Researcher: The target is endoribonuclease YbeY from Planctomycetota: MAESHTQLRPTKHGKPWKLIVNIMIEVLVKKNFDNVNLSQADIENLVKAICLRFDISDVTVSIAIVDNDEMKALNKKFLNRTANTDCLSFELSDTKSDPQRLFEIIVNGELALSQADSRQIQPKAELALYITHGMLHNLGFDDASDHDAKKMHDTEDEILQQLGFGLVYNKNKTDD

The starting minibinder is: MKEDLEIFRAATKLALKKLPEDADDLELEIIFDKPPDEKGRVAELILIFRKKKDGKEFEAKFLAKVRSSPR

Backbone model:
Amino acid sequence: MAESHTQLRPTKHGKPWKLIVNIMIEVLVKKNFDNVNLSQADIENLVKAICLRFDISDVTVSIAIVDNDEMKALNKKFLNRTANTDCLSFELSDTKSDPQRLFEIIVNGELALSQADSRQIQPKAELALYITHGMLHNLGFDDASDHDAKKMHDTEDEILQQLGFGLVYNKNKTDD
Amino acid sequence: MKEDLEIFRAATKLALKKLPEDADDLELEIIFDKPPDEKGRVAELILIFRKKKDGKEFEAKFLAKVRSSPR
Repeated sequence: MAESHTQLRPTKHGKPWKLIVNIMIEVLVKKNFDNVNLSQADIENLVKAICLRFDISDVTVSIAIVDNDEMKALNKKFLNRTANTDCLSFELSDTKSDPQRLFEIIVNGELALSQADSRQIQPKAELALYITHGMLHNLGFDDASDHDAKKMHDTEDEILQQLGFGLVYNKNKTDD
Repeated sequence: MKEDLEIFRAATKLALKKLPEDADDLELEIIFDKPPDEKGRVAELILIFRKKKDGKEFEAKFLAKVRSSPR
């Protein structure tokens, strides 16, 4: 069956739901910390690229960029931990019969800035790594074992390099 | 953290879309109910919307898996 410009219709053979997936991926961004030069468009492109890579549709992803104090308060409130951290990721589902996929990802922009300085990389790349990390956790990646952690972090770097952020997690590492 | 909609914006947006009526002037209370000593059990995130005028409440519950990634 041939397609033409004048007859746009959903078809079974062309995976028409992929076109719907681009419309159904919603990205919300809130910058409570705004000292890292990673634009809303950059964040949207990153999140959408990850979703497309893993064939994820019908999702709302909220990215909140916070400072050290806010991250510590959130880590204490939700996980009863007093330490600072780079990422909190929540995978939420509706408890009713038709669950909607919701990702709430909170990343520490202040930590990204200081870590990027000490690692001599761009702050936007470090922050993009935190967002990617939170996304991969919500997509089922695990870093509990050395093997799983290596797989996860190599995947993070692959995504980040494809999007122009360069090598981030493994930059200047010599132990592997 | 503030009581406003700032941090859980995806859940809040979905919950607002499902309210039984268009409601203005709402307060939001967020409750996170993580079972004590539970390994592998999911938490509940509960959003309570309260109309300031008459105190009428609407509730949305979400199952939540949460992860912290210290470096």

Where does it sit?

Modeller: Its third strand pairs with the target strand running from S89 to S93, its helices lie near target L102 and E104, and its tail reaches target H133 and E126. The structures are modelled, so every effect on binding is a prediction.

Researcher: What about K to Q at position 34, K to Y at 65 and R to E at 71?

Modeller: K34 grazes target F78 and L79, K65 pairs backbones with target E91, and R71 forms a salt bridge with target E126. Predicted affinity is much lower, and no reliable pose emerges. Reversing the charge near E126 may contribute.

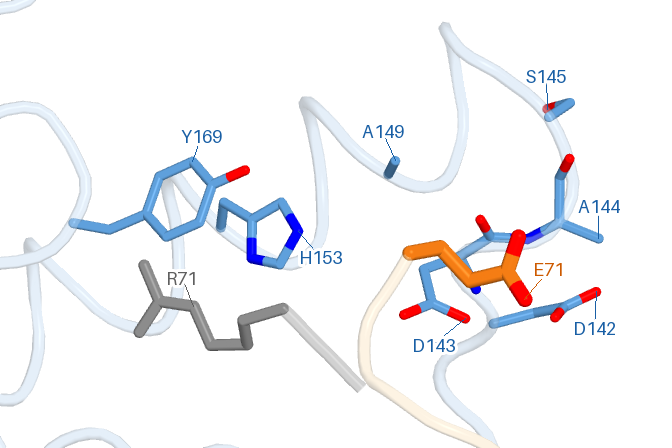
R to E at 71 on the earlier pose, near target D142, D143 and Y169, with old side chains gray, new ones orange and target residues blue. In every panel, a dashed line is a polar contact in that particular model; only those that persist from model to model count as bonds in the text.

Researcher: And F to Y at 8, V to S at 66 and R to A at 71?

Modeller: F8 and V66 both touch target F90, and R71 has its salt bridge. This mutant is less likely to bind, by the model. Y8 hydrogen-bonds to target K77 but leaves F90, S66 only brushes the surface, and A71 loses contact. Weaker hydrophobic packing and the missing bridge could both matter.

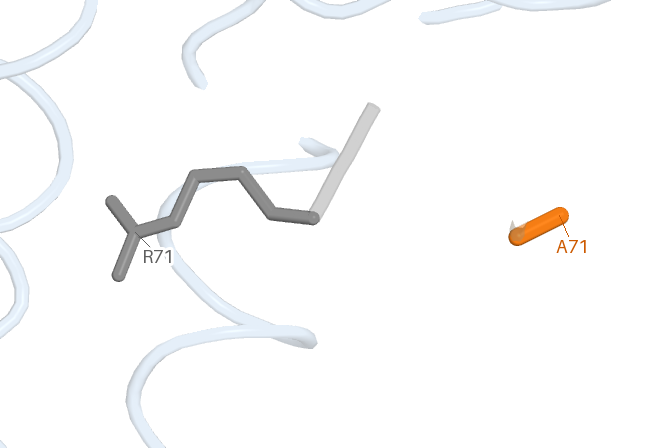
R to A at 71, with the old binder on the new pose and no target residue close enough to draw.

Researcher: Suppose we change L to H at 63, A to K at 64 and R to Y at 67?

Modeller: L63 and R67 pair backbones with target S93 and S89, while A64 skims target L92. The set is predicted to be very harmful. The pose becomes uncertain, perhaps because the strand pairing is disturbed.

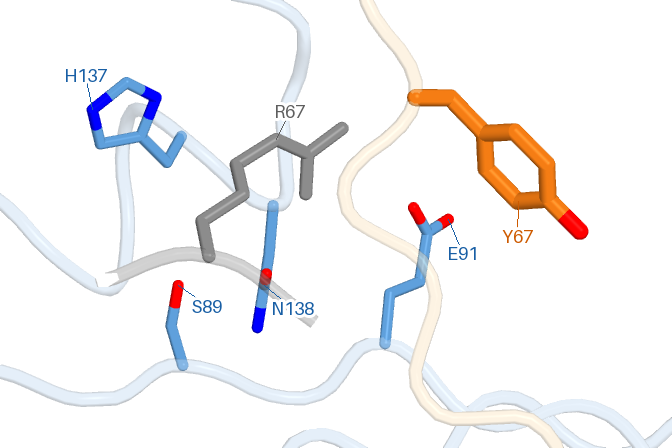
R to Y at 67 on the earlier pose, beside target S89 and H137.

Researcher: How about A to E at 10 and L to Y at 14?

Modeller: A10 touches target T60, L102 and E104; L14 touches target Q100 and L102. Predicted affinity is much higher, making this the best design so far. E10 reaches target L28 and keeps the backbone bond to E104, while Y14 rests on Q100. Larger side chains may seat the helix better.

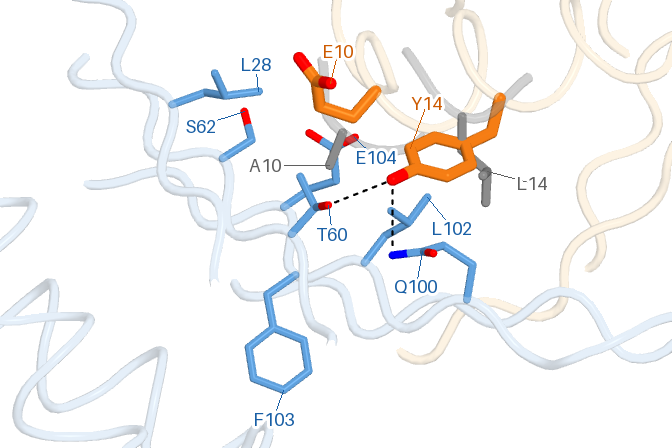
A to E at 10 and L to Y at 14, near target L28, T60 and Q100.

Researcher: From there, D to G at 4, L to M at 47 and F to Y at 62?

Modeller: D4 forms a salt bridge with target K77, L47 grazes target L92, and F62 contacts target S93, D94 and L102. The model finds binding less likely. M47 settles against L92, but G4 loses the bridge and Y62 leaves L102, losses that probably outweigh the gain.

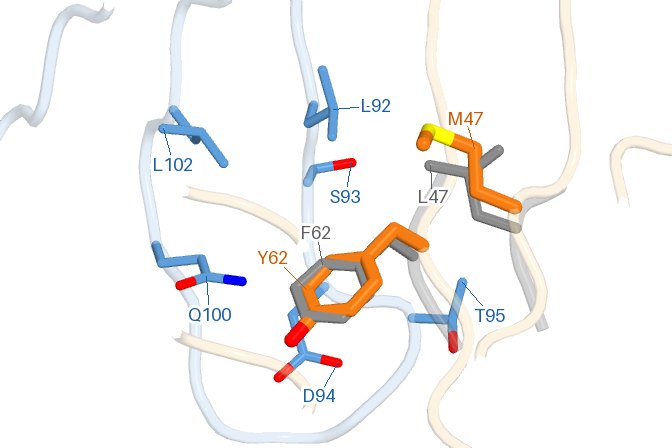
F to Y at 62 and L to M at 47, near target L92, S93 and L102.

Researcher: What of R to S at 9, A to W at 43 and A to H at 64?

Modeller: R9 hydrogen-bonds to target S62, A43 lies just off target F78 and L79, and A64 touches target L92. Predicted affinity drops steeply. There is no dependable pose; bulky rings replacing alanines may crowd the interface.

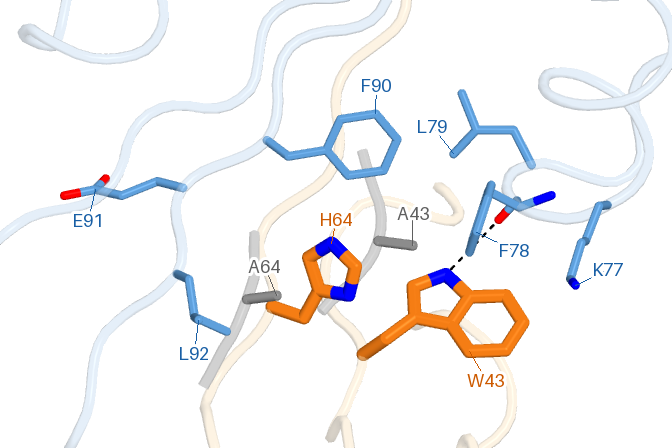
A to H at 64 and A to W at 43, near target F78, L79 and L92.

Researcher: And R to K at 9, S to M at 69 and P to F at 70?

Modeller: R9 also leans on target K30, S69 hydrogen-bonds to target H133, and P70 brushes target T85. Together they are predicted to be harmless, but without gain, so none is kept. M69 adds backbone bonds to target T85 through C87, and F70 reaches target L111, possibly offsetting K9's near loss of contact.

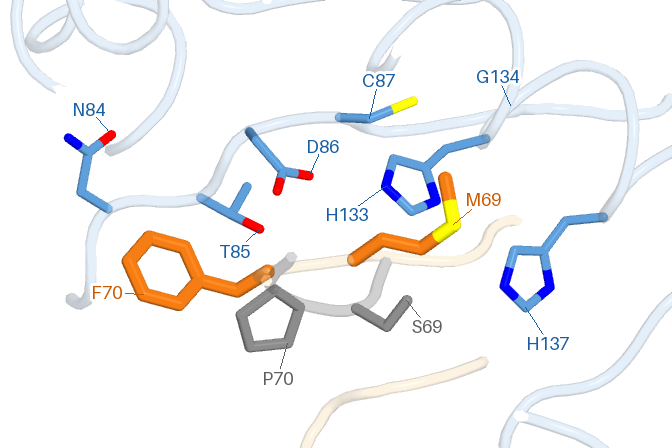
S to M at 69 and P to F at 70, near target T85, C87 and H133.

Researcher: What about A to P at 43 with K to Y at 65?

Modeller: A43 is near target F78 and L79, and K65 pairs with target E91. Binding is far less likely, by the model, and the pose is unresolved. Proline lacks a backbone NH and may disrupt the binder's second strand.

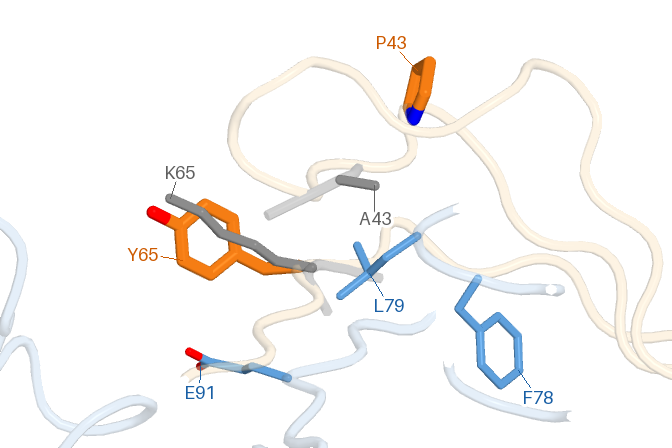
K to Y at 65 and A to P at 43, near target F78, L79 and E91.

Researcher: And F to L at 32, A to L at 43 and K to R at 65?

Modeller: F32 rests on target F78, beside the patch A43 skims, and K65 pairs with target E91. Predicted affinity is far lower, with no credible pose. Arginine keeps the charge, so I suspect altered packing around F78.

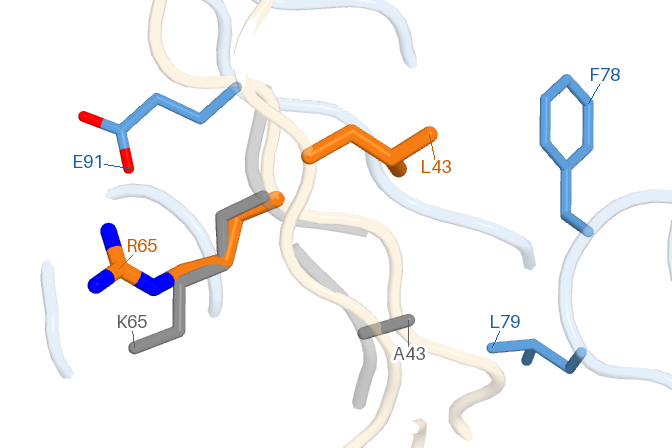
K to R at 65 and A to L at 43, near target F78, L79 and E91.

Researcher: Consider V to T at 42, K to I at 61 and R to F at 67.

Modeller: V42 grazes target L79, K61 grazes target S93 and D94, and R67 contacts target S89 and H137. These replacements are predicted to be helpful and give the best design so far. T42 stays peripheral, I61 meets target T95, and F67 keeps the S89 pairing and H137 packing. Isoleucine and phenylalanine both suit strands, which may steady this edge.

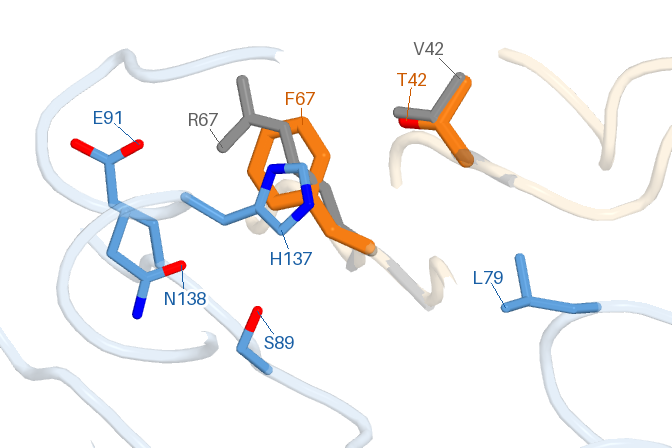
R to F at 67 and V to T at 42, near target L79, S89 and H137.

Researcher: Then E to A at 10, I to K at 31 and A to V at 60?

Modeller: E10 touches target L28, T60 and E104; the others have no lasting target contact. Predicted affinity is higher, and all three carry forward. K31 and V60 remain off the interface, A10 keeps T60 and E104, and binder E6 gains a salt bridge with target K30. Removing an acid near E104 might help, suggesting that Y14 drove the earlier gain, though neither is isolated.

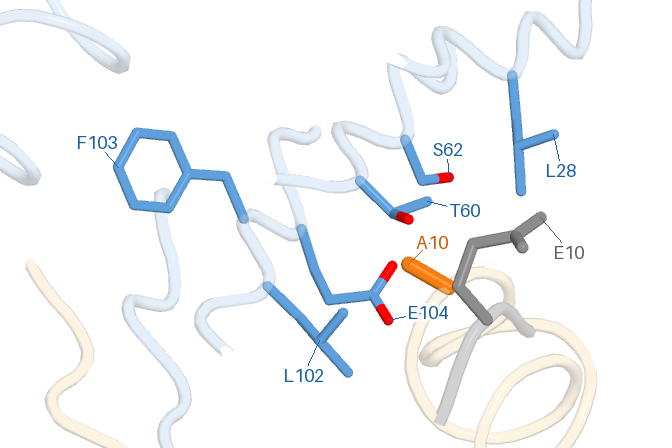
E to A at 10, near target L28, T60 and E104.

Researcher: How about E to W at 6, L to N at 47 and F to L at 67?

Modeller: E6 bridges to target K30, L47 skims target L92, and F67 lies on target H137. The mutant is much less likely to bind, by the model. L67 keeps its contacts, but W6 trades the salt bridge for packing. Polar N47 might also destabilize the binder.

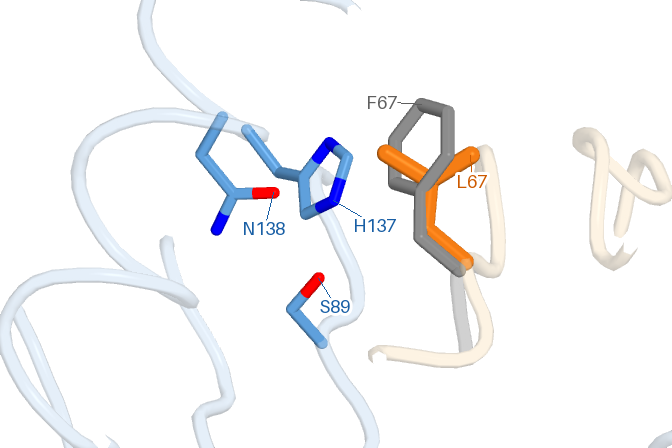
F to L at 67, beside target S89, H137 and N138.

Researcher: And K to R at 39, L to A at 45 and L to F at 63?

Modeller: K39's backbone bonds to target R81, L45 covers target F78 and F90, and L63 contacts target S93 and T95. The combination is predicted to be harmful. R39 and F63 keep those contacts, but A45 has none, probably being too short to reach the aromatic rings.

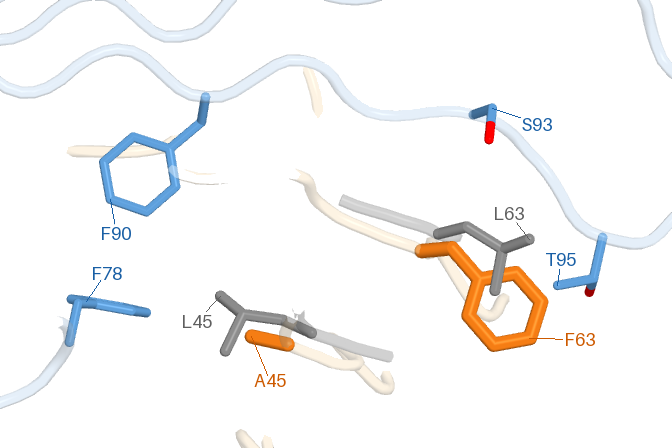
L to F at 63 and L to A at 45, near target F78, F90 and T95.

Researcher: What of A to S at 11, I to V at 61 and L to F at 63?

Modeller: A11's backbone bonds to target E104, while I61 and L63 touch target T95. Predicted affinity is lower. S11 and F63 each add a hydrogen bond, but V61 loses T95. That loss may matter, as may F63, which the previous mutant shares.

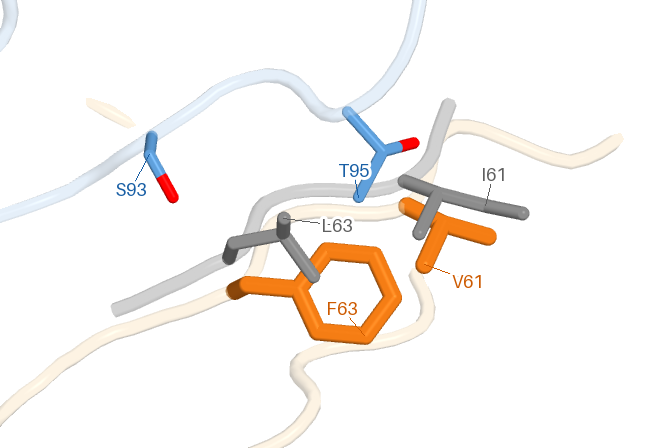
L to F at 63 and I to V at 61, beside target S93 and T95.

Researcher: And R to W at 9 with A to V at 43?

Modeller: R9 contacts target K30 and E104, and A43 scarcely reaches target L79. Binding becomes less likely, by the model. W9 spreads over target L28 through K30 and V43 meets L79, so local contacts don't explain it, although the binder's tail loses hydrogen bonds.

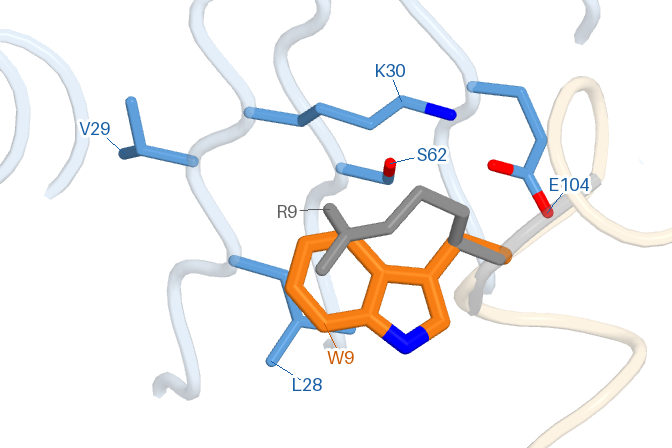
R to W at 9, near target L28, K30 and E104.

Researcher: What about F to M at 8 and L to V at 45?

Modeller: Both old residues touch target F78 and F90. The pair is predicted to be harmful. M8 loses F78 and V45 loses F90, so the patch is probably less well covered.

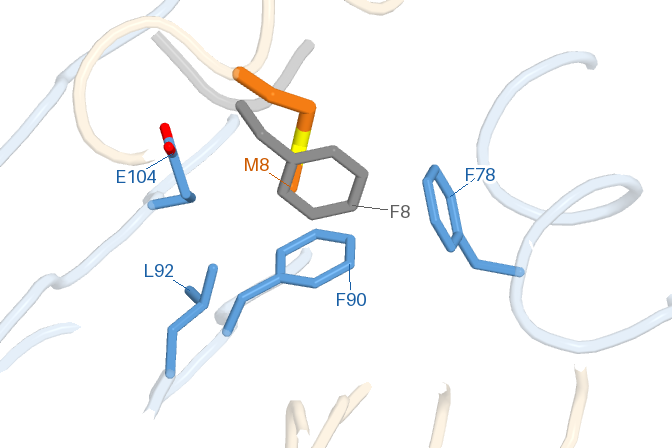
F to M at 8, near target F78, F90 and E104.

Researcher: Which design comes out on top?

Modeller: The one carrying Y14, K31, T42, V60, I61 and F67. Its modelled interface is confident and its predicted affinity far above the start: MKEDLEIFRAATKYALKKLPEDADDLELEIKFDKPPDEKGRTAELILIFRKKKDGKEFEVIFLAKVFSSPR

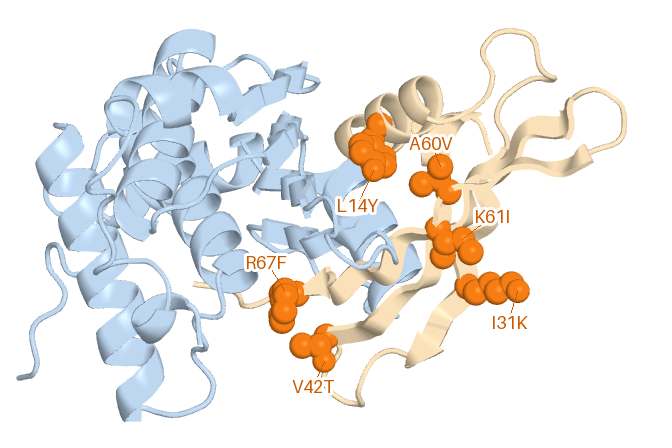
The final complex, with the target pale blue, the binder pale orange and changed side chains as orange spheres.

Researcher: So what does this target want?

Modeller: The predictions favor large hydrophobic side chains, binder F8, F32, L45 and V66, over target F78, L79 and F90. They favor backbone pairing from binder 63, 65 and 67 to target S93, E91 and S89, with I61 against target T95 and F67 against target H137. Binder Y14 and F62 cover target L102, and the backbone at 9 to 11 bonds to target E104. Binder D4, E6 and R71 supply opposite charges for target K77, K30 and E126.

The model disfavors mutants that shrink the hydrophobic cluster, break those salt bridges, enlarge binder A43 or A64, or replace K65. Because replacements always come in groups, each single-position preference remains an inference.